Q: The target is a bacterial DUF6883 domain-containing protein: MKLPHADRLEIPKAKVVEYLLSSTHRAGRGKAGFFSAFGFQVSSWEALADALRQQARDNAVTLSEDTPFGTRYVIEGPLAASNGRQLQVRTVWFIDEGGQVPRFVTAYPLKRRMP

The starting antibody Fv has a heavy chain (HC) and a light chain (LC), each numbered sequentially: VH: EVQLVQSGAEVKKPGASVKVSCKASGYNFTLNAYYWVRQAPGQGLEWIGEIVADSDFTNFNEKFKSRATLTVDTSTSTAYLELSSLRSEDTAVYYCAREGFLYYWGQGTLVTVSS VL: DIQMTQSPSSLSASVGDRVTITCKASQNVDKELAWFQQKPGKAPKGLIYSASKLASGVPSRFSGSGSGTDFTLTISSLQPEDFATYYCQQTLSLPFTFGQGTKVEIK

This is the structural model for those sequences.
């Protein structure tokens, strides 16, 4: 199945700029290093946000989990970089109890998986 | 029901290593990330790092990066924290937690470092 | 690292009192702020996420507010089971740092 209400995905700018693209993440496999290697930059953060929305729209939900706070959705699949490369990522989205707007939680790079 | 069950208390000498386990049940282990947090006696909480269960993606608090190793064993649904070169100030309760809003926490593991 | 500073470090209150705890971030964390309750010998328990959203099952006397750098946890009418230590945590930027805690004691 697909993420409900995927036409209304909420991604806060601060989450993209300060978390996904922040240069303060200095681990060798940190999120900023991963997305930056594929051409995503703070100055054009909207491109990463749009790629995350498209990844969530194009791929089936891998897991939905009911929690006391709402429903957590995990989506695995390719995220398209501006240079035509595809990155395997997991995105996590949350719909609050009683809400209808999926809110971006986080994204992780994945090891490449064999079909 | 989601549960995280940790290994028992340990007593170590300075310079030794400790490996704390965190066994998960009641949900899909491989689609989650796990946090490690510690609390020295009478003190506050300190975030150590995280690991995504089905990849080698990790992030650390730089304070611990040189001494901490995070691993998972997906066949046993268990996450591990190993902390090397122990000092007396590493005496603390070590918690594992599943990432997400408001975390699901293990019961804690007391590690005592004394000469 | 983003430093989280809580005020006060401790307080004494009576059942029925209104209690306010503040948390200040050294940098903008937007609304990526959680509040936890911890009783002696227990793991922390989540109360509030995204600065103001109450976890299911948490009594409505708890409320959170704020964004950016200044955040508040309020207990509108303190109950006997609310005597505990409270922590804020920012969840925007690694490492996900906690405040030093606020111990709420019986007066």
């Amino acid at each position: 199945m697909k993420l409900p209400h995927a036409d209304r995905l909420e991604i806060p700018k601060a989450k993209v700029v300060e978390y996904l693209l922040s240069s303060t993440h200095r681990a060798g496999r940190g999120k900023a290093g991963f997305f930056s290697a594929f051409g995503f930059q703070v100055s054009s953060w909207e491109a990463l946000a749009d790629a995350l929305r498209q990844q969530a729209r194009d791929n089936a939900v891998t897991l939905s989990e009911d929690t006391p706070f709402g429903t957590r959705y995990v989506i695995e699949g390719p995220l398209a970089a501006s240079n035509g490369r595809q990155l395997q990522v997991r995105t996590v989205w949350f719909i609050d109890e009683g809400g209808q707007v999926p809110r971006f939680v986080t994204a992780y790079p994945l090891k490449r998986r064999m079909p | 029901e989601v549960q995280l069950v940790q290994s028992g208390a340990e007593v170590k000498k300075p310079g030794a290593s400790v490996k704390v386990s965190c066994k998960a049940s009641g949900y899909n282990f491989t689609l989650n990330a796990y946090y490690w947090v510690r609390q020295a006696p009478g003190q506050g909480l300190e975030w150590i790092g995280e690991i995504v269960a089905d990849s080698d993606f990790t992030n650390f608090n730089e304070k611990f990066k040189s001494r901490a190793t995070l691993t998972v064993d997906t066949s046993t649904s268990t996450a591990y924290l190993e902390l090397s070169s122990l000092r007396s100030e590493d005496t603390a309760v070590y918690y594992c937690a599943r990432e997400g809003f408001l975390y699901y926490w293990g019961q804690g593991t007391l590690v005592t470092v004394s000469s | 690292d983003i430093q989280m500073t809580q005020s006060p470090s401790s307080l004494s209150a009576s059942v029925g009192d209104r209690v306010t705890i503040t948390c200040k971030a050294s940098q903008n964390v937007d609304k990526e702020l959680a509040w936890f309750q911890q009783k002696p010998g227990k793991a922390p328990k989540g109360l509030i996420y995204s600065a103001s959203k109450l976890a299911s099952g948490v009594p409505s006397r708890f409320s959170g507010s704020g964004s950016g750098t200044d955040f508040t946890l309020t207990i509108s009418s303190l109950q006997p089971e609310d005597f505990a230590t409270y922590y804020c945590q920012q969840t925007l930027s690694l490492p996900f740092t906690f405040g030093q805690g606020t111990k709420v004691e019986i007066k």

A: The structures and binding effects that follow are a model's predictions, presumably sensible but never measured.

Q: What happens with alanine in place of HC Phe57, in CDR-H2?

A: Predicted affinity is lower, so the starting design remains the parent. The phenylalanine lies against target Arg29, Gly30, Lys31, Tyr108 and Pro109. With alanine, the model cannot place the antibody reliably, which suggests that a methyl group is too small to cover this surface.

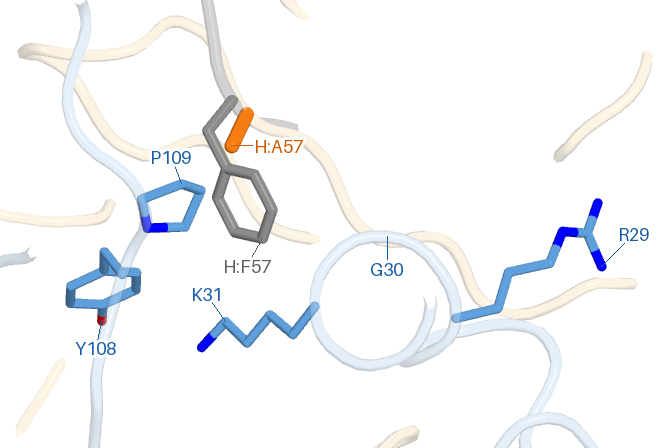
Alanine replaces HC Phe57 near target Lys31, Tyr108 and Pro109, with the old side chain gray, the new one orange and target residues blue. In every panel, a dashed line is a polar contact in that particular model; the description keeps to bonds found in a majority of the models.

Q: And phenylalanine in place of LC Tyr49, in the framework?

A: Predicted affinity is essentially unchanged, and the parent stays. Tyrosine rests on target Phe69 and hydrogen-bonds to its backbone and to target Asp96. Phenylalanine gives up those bonds but keeps the ring contact, so the hydroxyl appears dispensable.

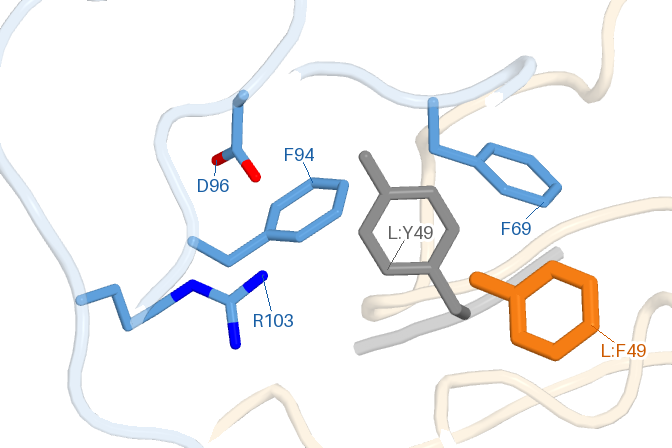
Phenylalanine replaces LC Tyr49 near target Phe69 and Asp96.

Q: What about leucine in place of HC Asp56, in CDR-H2?

A: That is predicted to destabilize the complex greatly and is dropped. Aspartate sits against target Lys111, while the leucine candidate has no dependable binding position. A small acidic side chain probably suits this basic stretch better than a hydrophobic one.

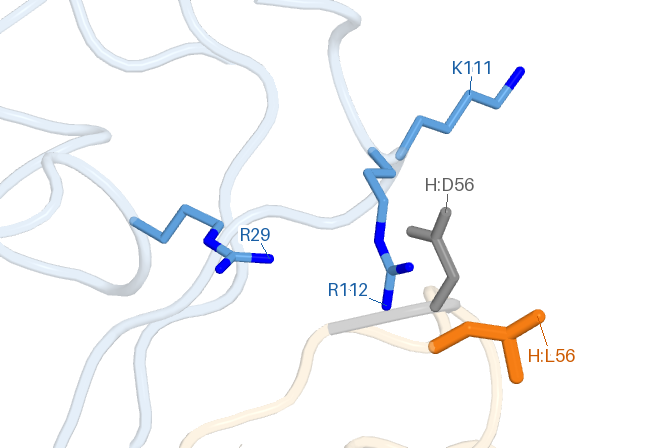
Leucine replaces HC Asp56 near target Lys111 and Arg112.

Q: How does arginine in place of LC Leu92, in CDR-L3, fare?

A: Predicted affinity is far lower, and the parent is kept. Leucine nestles against Ala14, Lys15 and Glu18 on a target helix. Arginine leaves the binding geometry uncertain, perhaps because it trades compact nonpolar packing for a positive charge near that lysine.

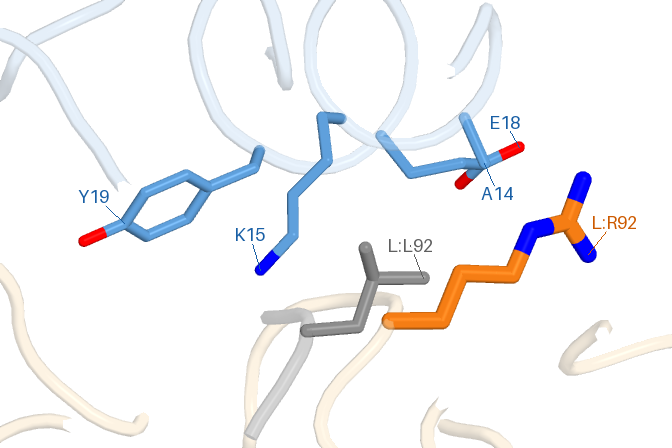
Arginine replaces LC Leu92 near target Ala14, Lys15 and Glu18.

Q: What does valine in place of HC Ser55, in CDR-H2, do?

A: It is predicted to stabilize the complex, and this candidate becomes the parent. Serine touches target Lys111, whereas valine meets target Tyr108 and hydrogen-bonds through its backbone to target Arg113. HC Ile51, Val52 and Ala53 also engage that arginine. The branched, nonpolar side chain may seat the loop better, outweighing losses such as the salt bridge from HC Glu50 to target Lys31.

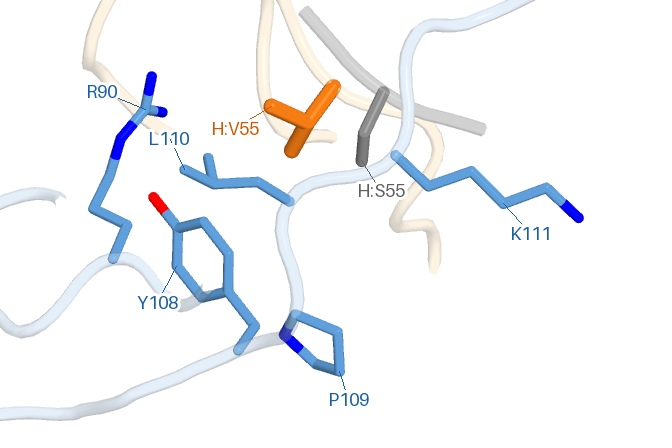
Valine replaces HC Ser55 near target Tyr108, Leu110 and Lys111.

Q: And phenylalanine in place of LC Leu94, in CDR-L3?

A: Predicted affinity is higher, so the new parent carries this edit along with HC Val55. Leucine contacts target Tyr19, and phenylalanine keeps that contact while reaching target Thr24, plausibly because a flat ring covers more surface. HC Phe57 also shifts from target Lys31 toward His25 and Arg26.

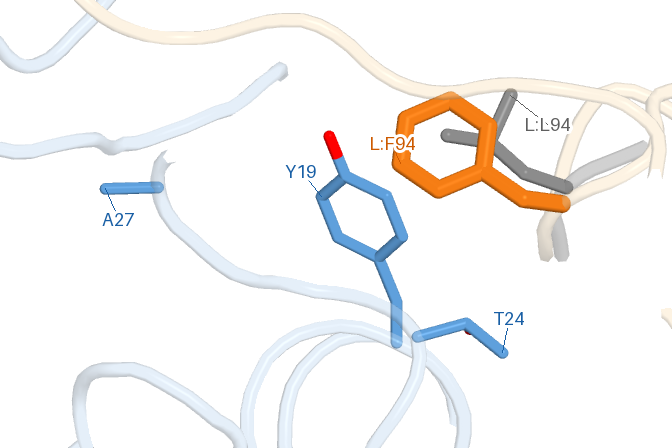
Phenylalanine replaces LC Leu94 near target Tyr19 and Thr24.

Q: What about tryptophan in place of that LC Phe94?

A: The edit is predicted to destabilize the complex, so phenylalanine stays. Tryptophan still touches target Tyr19 but exchanges Thr24 for Gly30 and Lys31, while HC Phe57 loses target His25 and Arg26. The larger ring seems to force a less favorable arrangement.

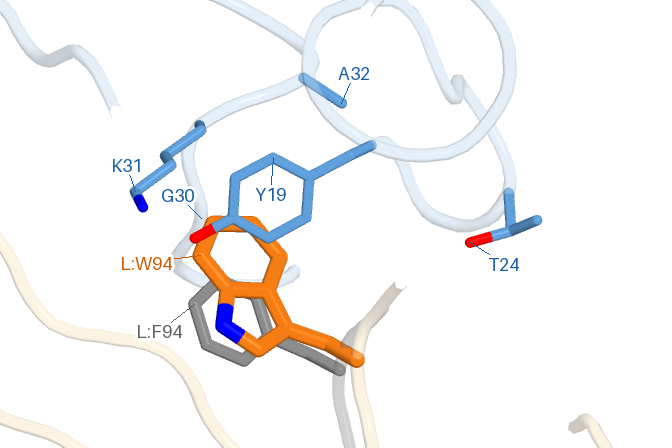
Tryptophan replaces LC Phe94 near target Tyr19, Thr24, Gly30 and Lys31.

Q: What happens with alanine in place of HC Asp54, in CDR-H2?

A: Predicted affinity is much lower, and the edit is discarded. Aspartate forms a salt bridge with target Arg90, though it also lies near the like charge of target Glu76. With alanine, no trustworthy complex emerges, suggesting that the attraction matters more than the repulsion.

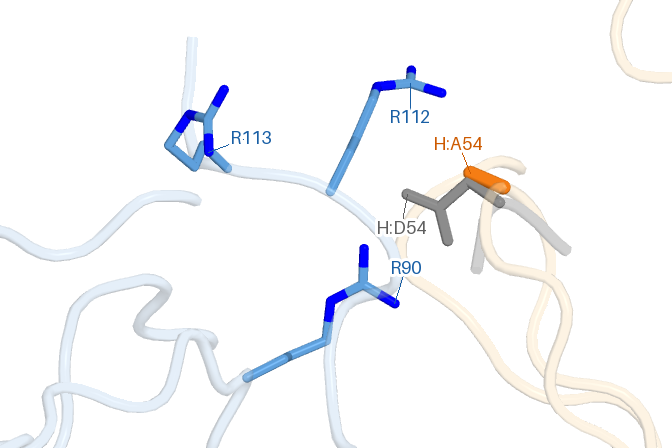
Alanine replaces HC Asp54 near target Arg90, Arg112 and Arg113.

Q: How about leucine in place of HC Gly100, in CDR-H3?

A: This candidate has higher predicted affinity and takes over as the parent. Glycine makes no consistent contact, but leucine reaches target Thr67 and Phe69, and HC Phe101 also settles against Phe69. Filling unused space beside an aromatic ring likely outweighs the lost contacts of HC Tyr103 with target Pro68 and LC Ala55 with target Phe69.

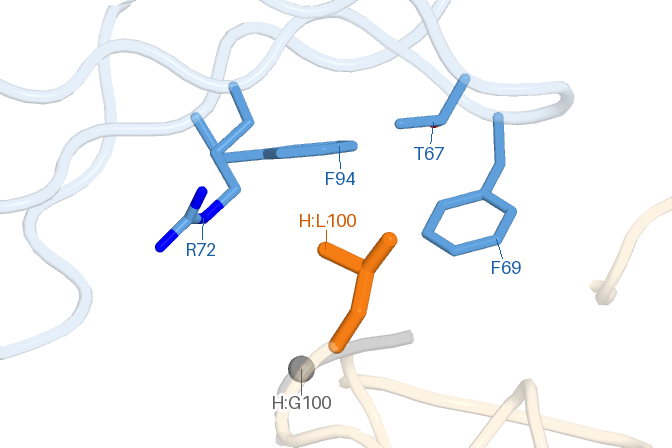
Leucine replaces HC Gly100 near target Thr67 and Phe69.

Q: And asparagine in place of LC Ser93, in CDR-L3?

A: It is predicted to destabilize the complex, so serine is retained. Serine only grazes target Glu18 and Thr24. Asparagine hydrogen-bonds to the backbone of target Glu18 and lies against Tyr19 and His25. These added contacts do not explain the decline.

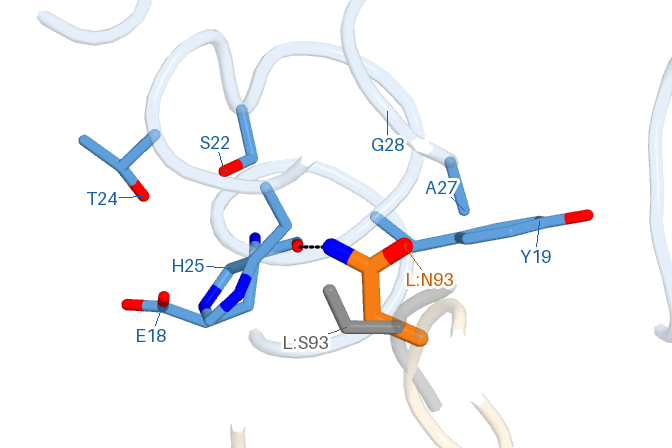
Asparagine replaces LC Ser93 near target Glu18, Tyr19 and His25.

Q: What does lysine in place of HC Leu31, in CDR-H1, do?

A: It lowers predicted affinity and is left behind. Both residues touch target Leu63 and make a backbone hydrogen bond to target Arg72. Lysine adds a salt bridge with target Glu76 but also presses against the positive Arg90. That repulsion may offset the new bridge, and LC Phe94 loses target Tyr19 as well.

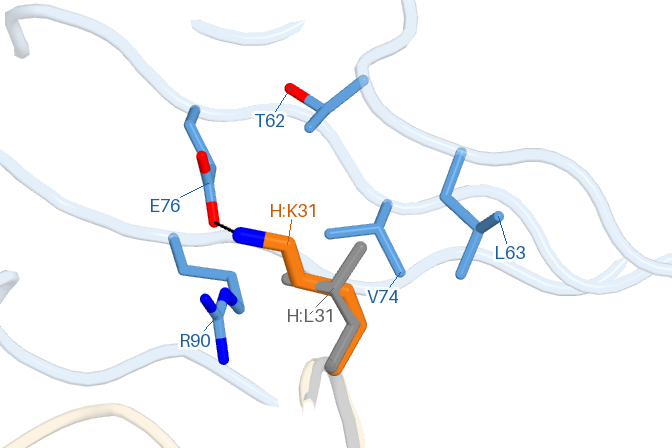
Lysine replaces HC Leu31 near target Leu63, Glu76 and Arg90.

Q: What about tryptophan in place of HC Asn59, in CDR-H2?

A: Predicted affinity is lower, and the parent stands. Asparagine just brushes target Thr24 and Arg26, while tryptophan rests on target His25. The bulky ring may fit poorly beside this loop, but the contacts show no clear cause.

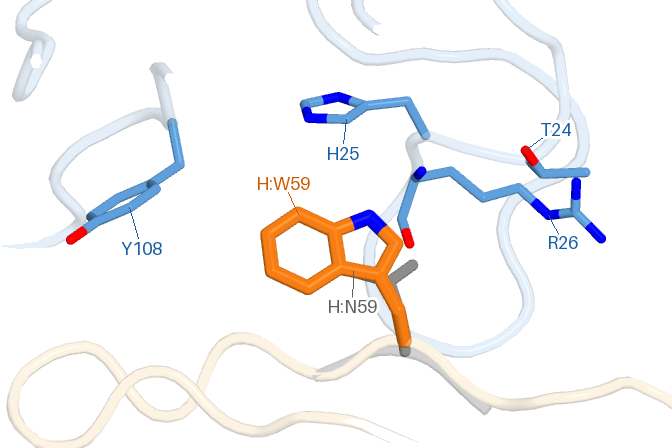
Tryptophan replaces HC Asn59 near target Thr24, His25 and Arg26.

Q: How does arginine in place of LC Leu92 fare in the current parent?

A: Again it is predicted to destabilize the complex severely, so leucine stays. Arginine holds on to target Ala14 but loses Lys15 and Glu18, forming no salt bridge with the glutamate. HC Leu100 and Phe101 also come away from target Phe69, so the poor fit appears to spread across the interface.

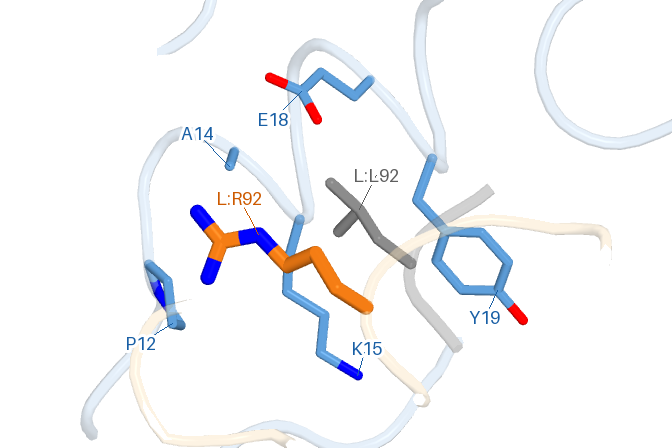
Arginine replaces LC Leu92 beside target Ala14, Lys15, Glu18 and Tyr19.

Q: And arginine in place of HC Tyr103, in CDR-H3?

A: This candidate has lower predicted affinity and is set aside. Tyrosine lies against target Phe69, whereas arginine finds no lasting partner, and HC Leu100 loses that ring too. A flexible, charged side chain probably cannot sustain the hydrophobic cluster.

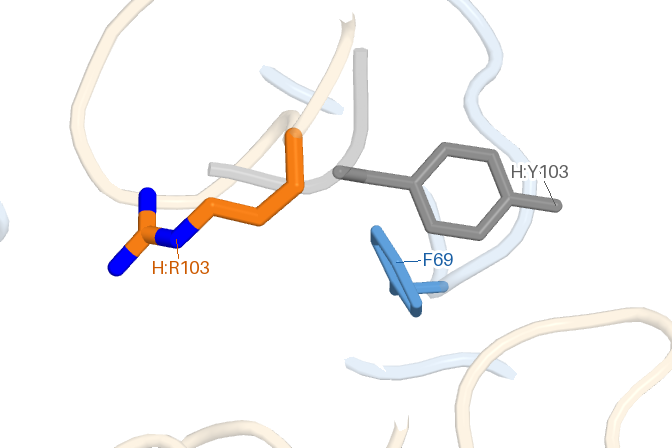
Arginine replaces HC Tyr103 near target Phe69.

Q: What happens with isoleucine in place of HC Val55?

A: Predicted affinity hardly moves, so the parent keeps valine. Both residues contact target Tyr108 and Leu110 and make the backbone hydrogen bond to target Arg113. Isoleucine also reaches target Arg90, and new hydrogen bonds appear nearby, but valine seems to supply enough branched bulk already.

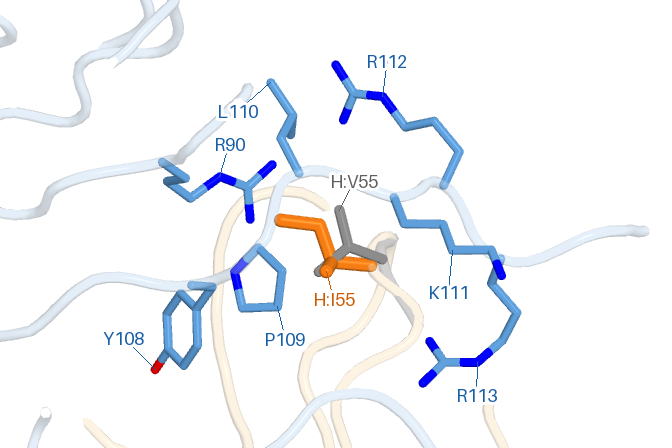
Isoleucine replaces HC Val55 near target Arg90, Tyr108, Leu110 and Arg113.

Q: What about histidine in place of LC Tyr49?

A: That is predicted to destabilize the complex, and tyrosine remains. Histidine touches target Phe69 without the hydrogen bond to its backbone, while HC Leu100 loses Phe69 and LC Ser50 loses its bond to target Arg103. Phenylalanine is tolerated in the starting design without that backbone bond, so the smaller, more polar ring is the likelier cause.

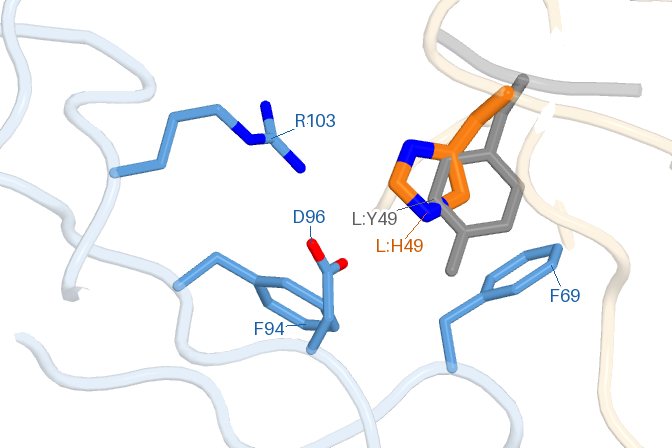
Histidine replaces LC Tyr49 near target Phe69, Asp96 and Arg103.

Q: And leucine in place of HC Tyr103?

A: Predicted affinity is about the same, and the parent is unchanged. Leucine preserves the contact with target Phe69, and HC Tyr104 joins in. Given the arginine result, this position seems to need a nonpolar surface, though not necessarily an aromatic one.

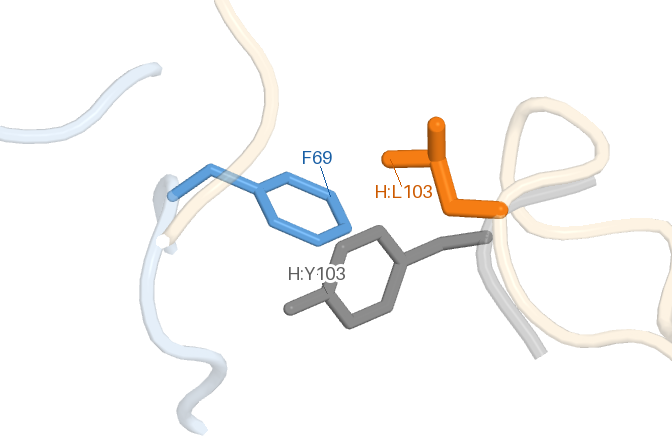
Leucine replaces HC Tyr103 near target Phe69.

Q: Which design is best overall?

A: It is the parent carrying HC Val55, HC Leu100 and LC Phe94, with far higher predicted affinity than the starting design and a confidently modelled interface.

Its sequence is: VH: EVQLVQSGAEVKKPGASVKVSCKASGYNFTLNAYYWVRQAPGQGLEWIGEIVADVDFTNFNEKFKSRATLTVDTSTSTAYLELSSLRSEDTAVYYCARELFLYYWGQGTLVTVSS VL: DIQMTQSPSSLSASVGDRVTITCKASQNVDKELAWFQQKPGKAPKGLIYSASKLASGVPSRFSGSGSGTDFTLTISSLQPEDFATYYCQQTLSFPFTFGQGTKVEIK

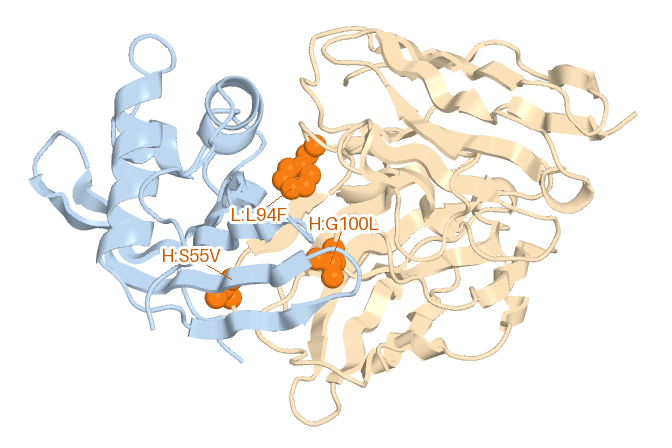
The final complex shows the target in pale blue, the antibody in pale orange and the side chains that differ from the start as orange spheres.

Q: What does this target want from a binder?

A: The predictions favor hydrophobic packing around target Phe69, using leucine at HC 100, tyrosine or leucine at HC 103 and tyrosine or phenylalanine at LC 49, alongside HC Phe101. Near target Tyr108 and the basic residues around it, they favor valine or isoleucine at HC 55, phenylalanine at HC 57 and aspartates at HC 54 and 56, facing target Arg90 and Lys111. They also favor leucine at LC 92 against the target helix, phenylalanine at LC 94 against target Tyr19 and Thr24, and leucine at HC 31 against target Leu63.

They argue against putting positive charges at HC 31, HC 103 or LC 92, removing either aspartate, or shrinking HC Phe57. Tryptophan at LC 94 or HC 59, asparagine at LC 93 and histidine at LC 49 are also best avoided. Overall, modestly larger nonpolar side chains in the right places raise predicted affinity, while an extra hydrogen bond or salt bridge is no guarantee of a gain.